# Shaping a minibinder against a forkhead box transcription factor

How does a small protein grip a surface where oily and polar groups lie side by side? This site on a forkhead box transcription factor from Bacillales, whose sequence here may be just one domain, mixes aromatic rings with charged side chains, hydroxyls and loop backbone. Covering any of them displaces water, and the binder must offer something in exchange. All structures and binding effects described here are inferred by computation, not observed in experiments.

Target sequence: MRLDLVRKIEFAIKSHGGKATLKEIYDYVEKSFYQLGLDDYKDWKSQVRKHIHMHSSDCDIYRGERDLFYSVEGKGKGIWGLRQSNT

Starting binder, 87 residues: SLAGFSPEVQFEYRFDNFGIAFMADPNLTPEKIRLFRRLLREVEKAGEDFREKLRLFREFAAQVGGISEKARRLLEEVIRFLEKVVQ

Here is the predicted structure of the unmutated complex.
């Protein structure tokens, strides 16, 4: 089963009660690739950070994607939350 | 909240949580890994056929033998979710 990295980030934050540190997100994402094993390329963490920022209207690189995440206690603290679902 | 997601996404979340717990068991054997890998392949092949997913998970639960208490609870949650979806 191949999952979208953005969805794995959502699951990571959800599994931590709606707010998670970047370290917690990395750990969840790494373990959730059990089907494929950990991919050996070094930039997957940078892809996690990129997708978080691209889906957070608080961030400079946000270009109108789904607004899924917010920075808890301000950018640079490494804590991310899920924005409220409409459902 | 996952309540706004499709049944397939809600299943994926529960399956991911089970898989993480299952693969973390220090007493994991090659046979248990083989059974889990087969489950992954068959679940992917089943697509959104939730009745088939339910059959696959019940078969896996019968075959896998002893697993950690955490993994067992999460496996039961996957099965209960699938039972609710199919009726």
């Amino acid at each position: 089963m191949r999952l979208d990295l953005v969805r794995k980030i959502e699951f990571a934050i959800k599994s931590h009660g709606g707010k998670a540190t970047l370290k917690e997100i990395y750990d969840y994402v790494e373990k959730s690739f059990y089907q494929l094993g950990l991919d050996d390329y070094k930039d997957w963490k940078s892809q996690v950070r990129k997708h978080i920022h691209m889906h957070s209207s608080d961030c400079d690189i946000y270009r109108g994607e789904r607004d899924l995440f917010y920075s808890v206690e301000g950018k640079g603290k490494g804590i991310w939350g899920l924005r409220q679902s409409n459902t | 909240s996952l309540a706004g997601f499709s049944p397939e996404v809600q299943f994926e979340y529960r399956f991911d949580n089970f898989g993480i717990a299952f693969m973390a068991d220090p007493n994991l054997t090659p046979e248990k890994i083989r059974l889990f890998r087969r489950l992954l392949r068959e679940v992917e092949k089943a697509g959104e056929d939730f009745r088939e997913k339910l059959r696959l998970f019940r078969e896996f639960a019968a075959q896998v033998g002893g697993i950690s208490e955490k993994a067992r609870r999460l496996l039961e949650e996957v099965i209960r979710f699938l039972e609710k979806v199919v009726q």

Each variant is compared with the parent sequence, the best design so far. Its mutations are carried forward only where stated.

## The first helix and its surroundings

The first variant combines E12Q and Y13R. Binder Glu12 forms a salt bridge with target Arg7 and touches target Phe11, while binder Tyr13 lies against target Phe11, Lys14 and Ser15 and hydrogen-bonds to the Ser15 backbone. The pair is predicted to be severely damaging. No reliable binding arrangement emerges, perhaps because removing an acid and adding a base suits this positively charged patch poorly.

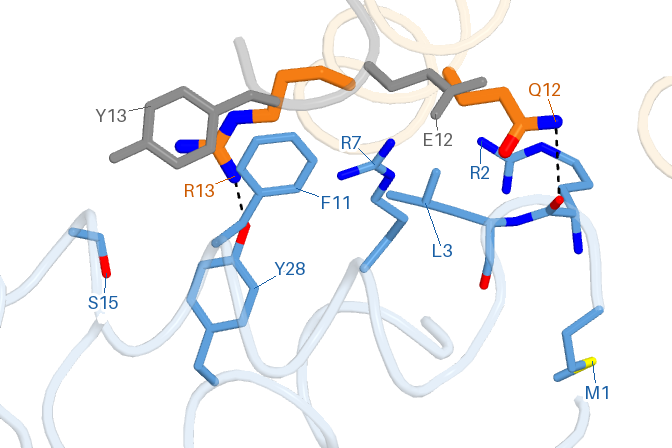
E12Q and Y13R near target Arg7, Phe11 and Ser15, with old side chains gray, new ones orange and target residues blue. Throughout, dashed lines are the polar contacts of just the one model drawn; the text goes by what most predictions agree on, which may be fewer bonds.

Next, F5K replaces a binder loop phenylalanine that rests on target Glu10, and Y13I replaces the same tyrosine as before. These mutations are expected to hurt badly. The binder cannot be placed with confidence; losing two aromatic rings may leave too little surface to hold it.

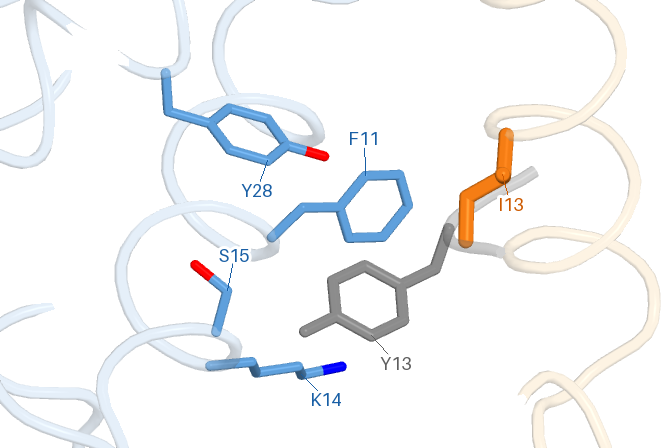
Y13I beside target Phe11, Lys14, Ser15 and Tyr28.

F11A, F15L, F36M and L40M span the binder's first two helices. Binder Phe11 has no lasting target contact, Phe15 touches target Met1, and Phe36 and Leu40 meet target Tyr34, with Leu40 also reaching Gln35. The set is predicted to be highly damaging and yields no trustworthy complex. Smaller or more flexible side chains might loosen the interface or the binder's own core.

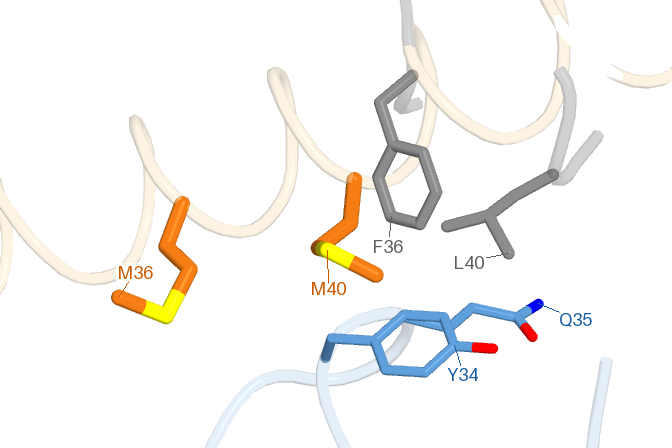
L40M and F36M near target Tyr34 and Gln35, with the variant superimposed on the earlier design's pose.

F5R and V9L alter binder Phe5, against target Glu10, and binder Val9, against target Arg7 and Phe11. Together they are expected to hurt greatly. With no dependable structure, repulsion from target Arg7 and crowding by leucine remain guesses.

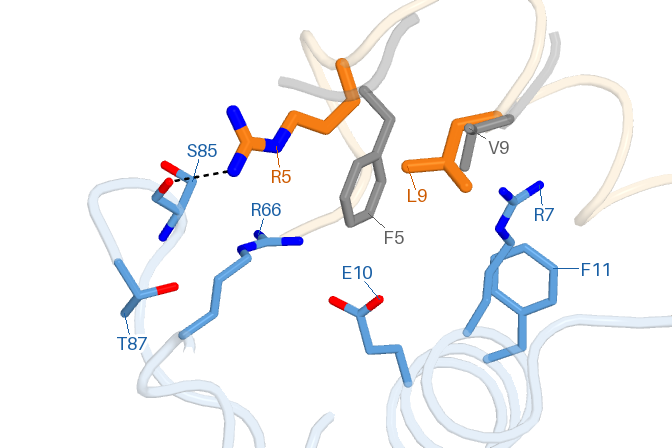
V9L and F5R near target Arg7, Glu10 and Phe11.

V9T changes that valine again, alongside D16N. Binder Asp16 makes a salt bridge with target Lys8, touches target Phe11 and hydrogen-bonds to target Tyr34. This combination is predicted to be advantageous, and it becomes the parent sequence.

Binder Thr9, similar in shape to valine, keeps the same neighbors. Asn16 touches target Leu3 and hydrogen-bonds to target Tyr28, Ser32 and Tyr34. Binder Ile20 also gains contact with Tyr34, although Glu12 loses its salt bridge in this model. An amide both donates and accepts hydrogen bonds, which may suit these hydroxyl-bearing residues better than aspartate does, but neither mutation is tested alone.

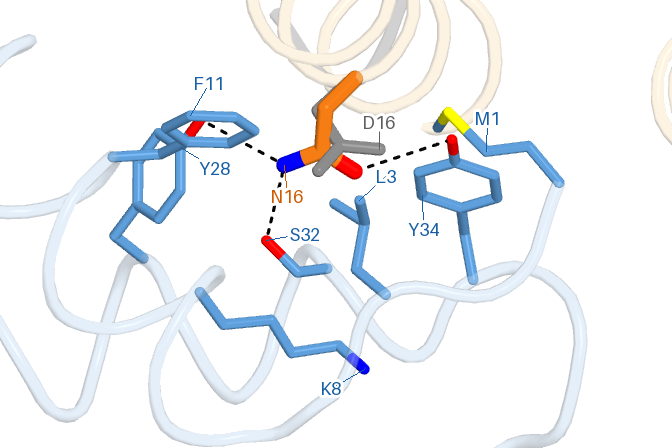
D16N among target Leu3, Lys8, Tyr28, Ser32 and Tyr34.

E12V shortens a binder glutamate that now lies along target Met1, Leu3 and Phe11. It is expected to hurt substantially. Val12 reaches only Phe11, the binder shifts, and its Ile20 leaves target Tyr34. Glutamate's length probably matters here, since a charged side chain can also pack through its carbon atoms.

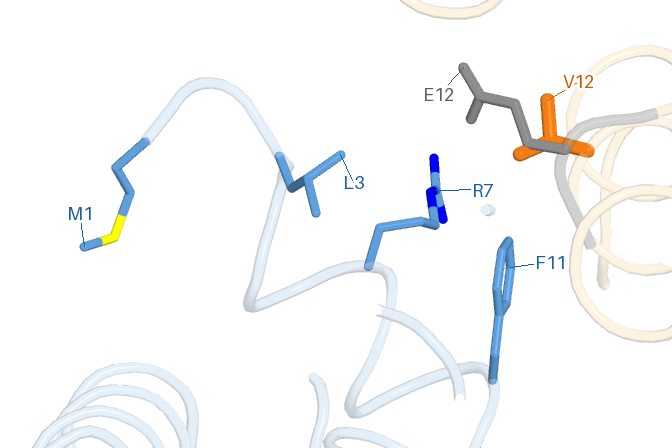
E12V beside target Met1, Leu3, Arg7 and Phe11.

## The leading loop and the later helices

F5W enlarges the binder loop's ring, which only grazes target Glu10 in the parent sequence. The mutation is expected to help and is carried forward. Trp5 settles against target Phe11 and Lys14 and hydrogen-bonds to target Ser85. Its broader ring plausibly covers nonpolar surface that phenylalanine misses.

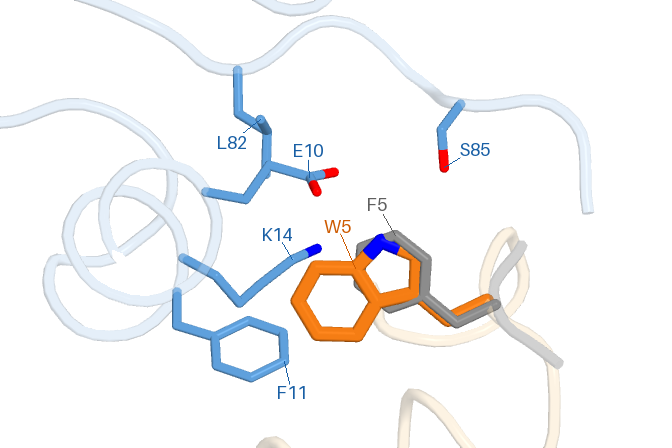
F5W near target Glu10, Phe11, Lys14 and Ser85.

E77A removes a charge from the binder's fourth helix, at a position with no persistent target contact. It is predicted to be very damaging. Ala77 makes no lasting contact either, while at target Tyr34 binder Arg37 gains a contact and Ile20 loses one. These changes do not readily explain so large an effect.

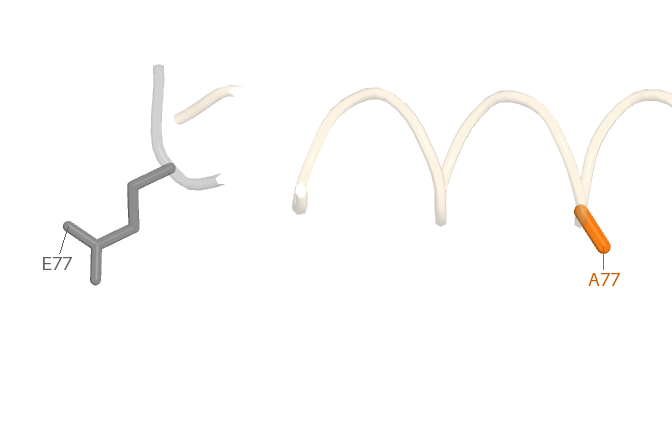
E77A, with the old binder superimposed on the new pose and no target residue near enough to draw.

In the binder's second helix, E44D shortens an acid that just brushes target Met1. The change is predicted to be tolerated, with no clear gain, and is not kept. Asp44 only skims target Met1 and Arg2, so one marginal contact seems to replace another.

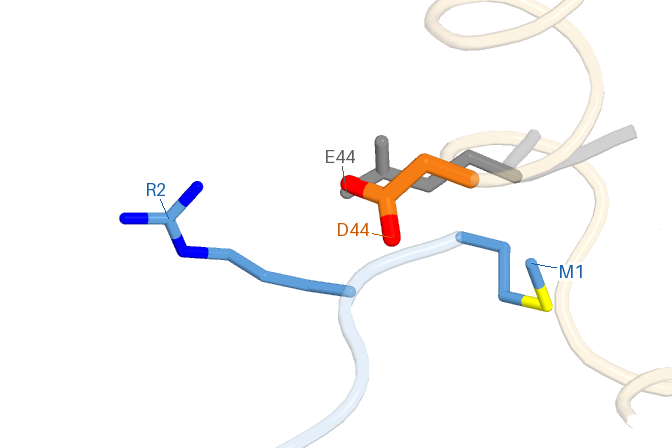
E44D beside target Met1 and Arg2.

## Around the target's aromatic residues

E12Y comes with F36A. In the current parent sequence, binder Glu12 touches target Met1, Leu3 and Phe11 and again pairs with Arg7, while binder Phe36 rests on target Tyr34. The variant is expected to hurt. Tyr12 retains only the Phe11 contact and Ala36 has no steady partner, so either loss could be responsible.

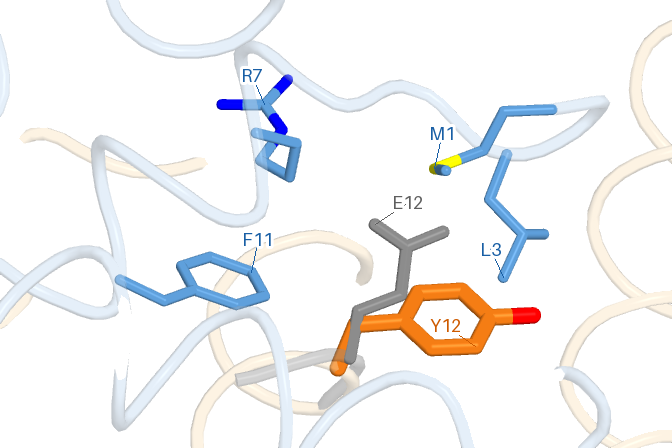
E12Y near target Met1, Leu3, Arg7 and Phe11.

I20M replaces the binder isoleucine nestled among target Tyr28, Lys31, Ser32 and Tyr34. Predicted to be tolerated but no better, it is not adopted. Met20 keeps all those partners except Tyr34, suggesting that a similarly sized nonpolar chain can do much the same job.

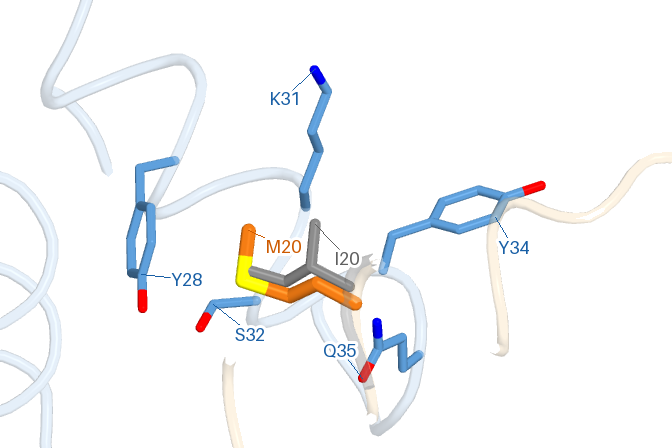
I20M among target Tyr28, Lys31, Ser32 and Tyr34.

Another variant combines L2E, A3I, N16F and F36H. Binder Leu2 touches target Lys14, Ala3 has no regular partner, Asn16 meets target Leu3 and hydrogen-bonds to target Tyr28 and Ser32, and Phe36 contacts target Tyr34. The combination is predicted to be damaging.

Binder Glu2 and Ile3 make no lasting contact, and His36 stays on target Tyr34. Phe16 touches target Leu3, Lys8, Phe11, Tyr28 and Ser32 but cannot supply the hydrogen bonds. Extra packing may not repay the cost of covering unpaired hydroxyls, though the other mutations could contribute.

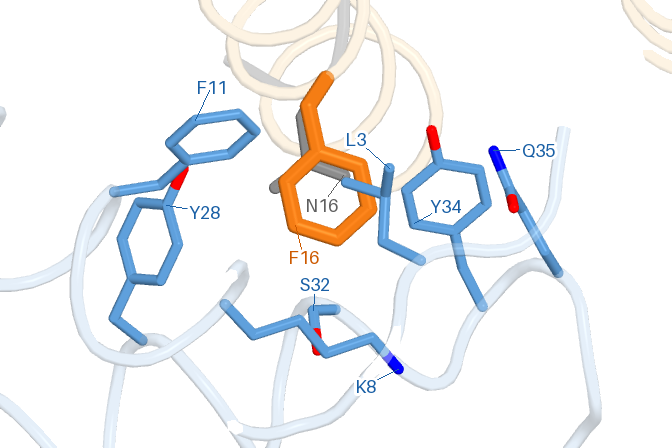
N16F among target Leu3, Lys8, Phe11, Tyr28 and Ser32.

Y13F removes the binder hydroxyl that bonds to the backbone of target Ser15, while I20M again changes the residue beside target Tyr28 and Tyr34. The pair is expected to hurt severely. Both new side chains keep their packing partners, but the Ser15 bond disappears, as do binder Asn16's bond to target Ser32 and binder Phe36's contact with Tyr34. Since I20M alone is tolerated, the cost probably comes from Y13F in this setting or from the combination.

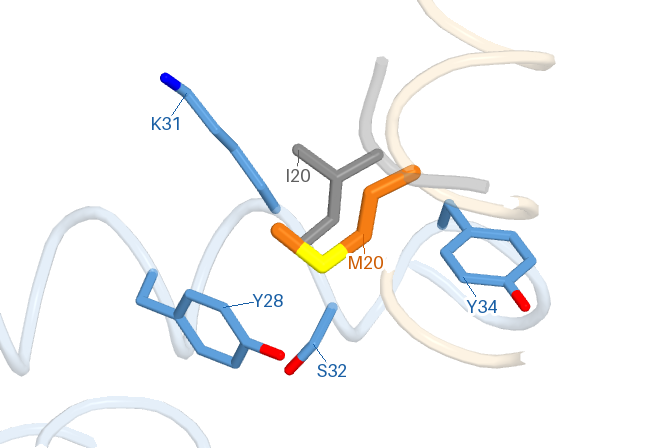
I20M beside target Tyr28, Lys31, Ser32 and Tyr34.

Y13F next appears with N17H, R37K and E44D. Binder Tyr13 has its bond to target Ser15, Asn17 hydrogen-bonds to target Tyr28, Arg37 lacks a stable contact, and Glu44 lightly touches target Met1. This set is predicted to be advantageous, and all four mutations enter the parent sequence.

Binder Phe13 keeps the tyrosine's packing, His17 both bonds to and lies against target Tyr28, and Lys37 reaches target Leu36. Asp44 touches target Met1 and hydrogen-bonds to the backbone of Met1 and Arg2, while the backbone of binder Met23 bonds to target Gln35. These gains may outweigh the missing hydroxyl. No single mutation can take the credit, and E44D alone makes little difference.

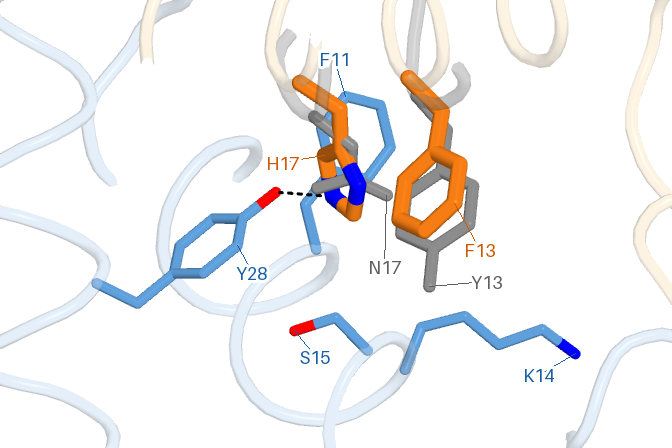
Y13F and N17H near target Phe11, Lys14, Ser15 and Tyr28.

## The target's Tyr34 loop and the interface rim

I20F and A24I enlarge binder Ile20, which contacts target Tyr28, Lys31, Ser32 and Tyr34, and binder Ala24, which grazes target Gln35. They are predicted to be strongly damaging. Phe20 loses Tyr34 and Ile24 finds no steady partner. Binder Asn16 and Leu40 also stop packing against Tyr34, and the backbone bond to Gln35 goes, as though added bulk pushes this target loop away.

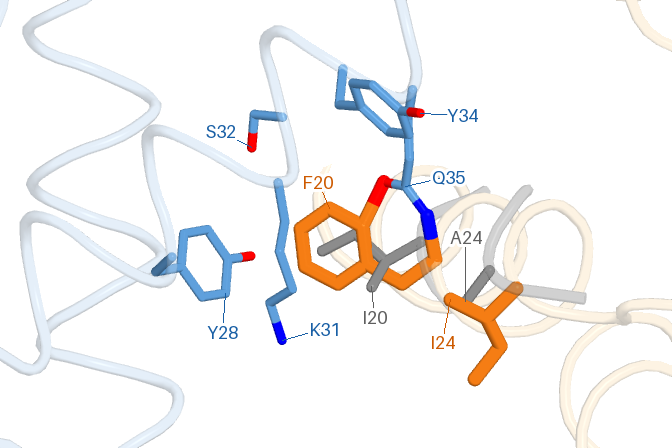
I20F and A24I near target Tyr28, Lys31, Ser32, Tyr34 and Gln35.

F15M changes a binder ring lying on target Met1, and G19F replaces a binder glycine that scarcely meets target Tyr34. This variant is expected to hurt a great deal. Met15 preserves its contact, and Phe19 reaches target Ser32, Tyr34 and Gln35. However, binder Asn16 loses Tyr34 and Ile20 loses Ser32, so the new ring may displace more useful interactions.

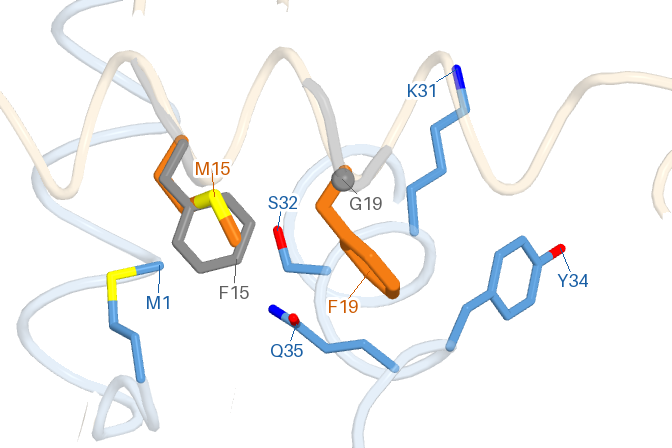
G19F and F15M near target Met1, Ser32, Tyr34 and Gln35.

G4S adds a side chain at a binder loop position with no consistent target contact. It is expected to hurt. Ser4 merely brushes target Asn86, and binder Val43 loses target Met1. The loop may need glycine's backbone freedom, but the contacts do not settle this.

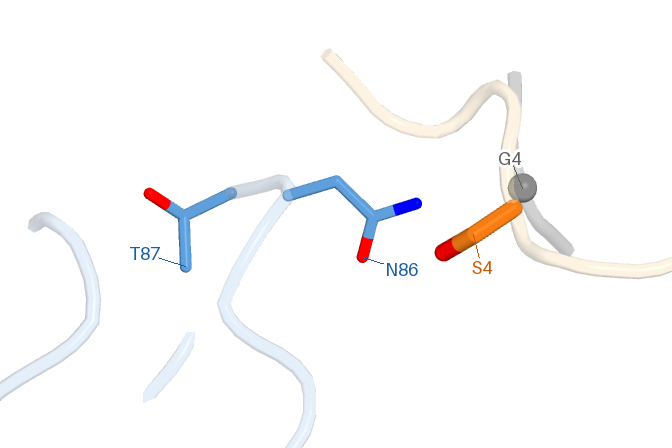
G4S near target Asn86 and Thr87.

A24V enlarges the binder alanine at the edge of target Gln35. The mutation is predicted to be damaging. Like isoleucine here, valine makes no lasting contact; both branch close to the backbone and may suit this helix less well than alanine.

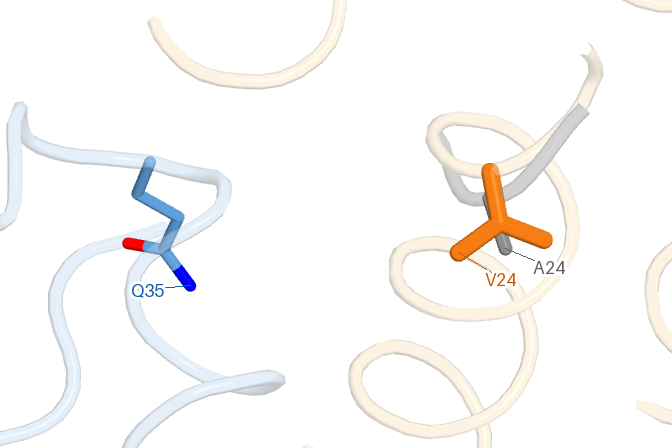
A24V beside target Gln35.

## The whole interface

The best design carries F5W, V9T, Y13F, D16N, N17H, R37K and E44D. It is predicted to be far better than the starting binder, with a confidently modelled interface.

Final sequence: SLAGWSPETQFEFRFNHFGIAFMADPNLTPEKIRLFKRLLREVDKAGEDFREKLRLFREFAAQVGGISEKARRLLEEVIRFLEKVVQ

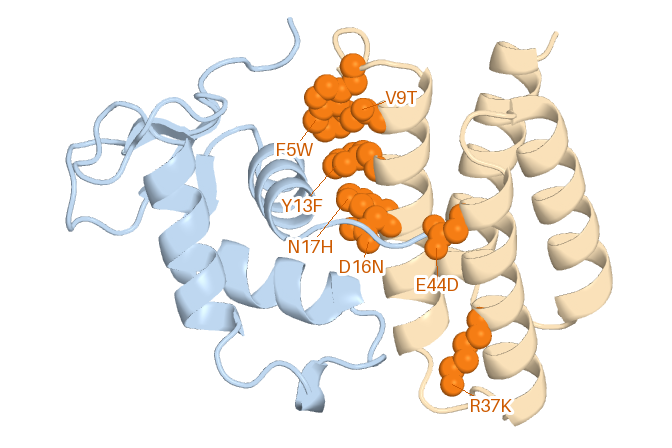
The final complex, with the target pale blue, the binder pale orange and side chains that differ from the start as orange spheres.

The predictions favor aromatic rings at binder positions 5 and 13 to cover target Phe11 and Lys14, with a compact threonine at 9 beside them. At binder position 12 they favor glutamate, which spans target Met1, Leu3 and Phe11 while pairing with Arg7. Around target Tyr28, Ser32 and Tyr34, the preferred binder offers an amide at 16, a hydrogen-bonding ring at 17 and a medium-sized nonpolar chain at 20. Binder Phe36 and Leu40 add packing against target Tyr34, while binder Phe15, Leu40, Val43 and Asp44 gather around target Met1.

The same predictions argue against added bulk at binder positions 19, 20 and 24, and against giving up the rings at 5, 13 and 36, although most of that evidence comes from combined mutations. They also favor keeping binder Gly4 and Glu77, even though neither makes a steady contact with the target.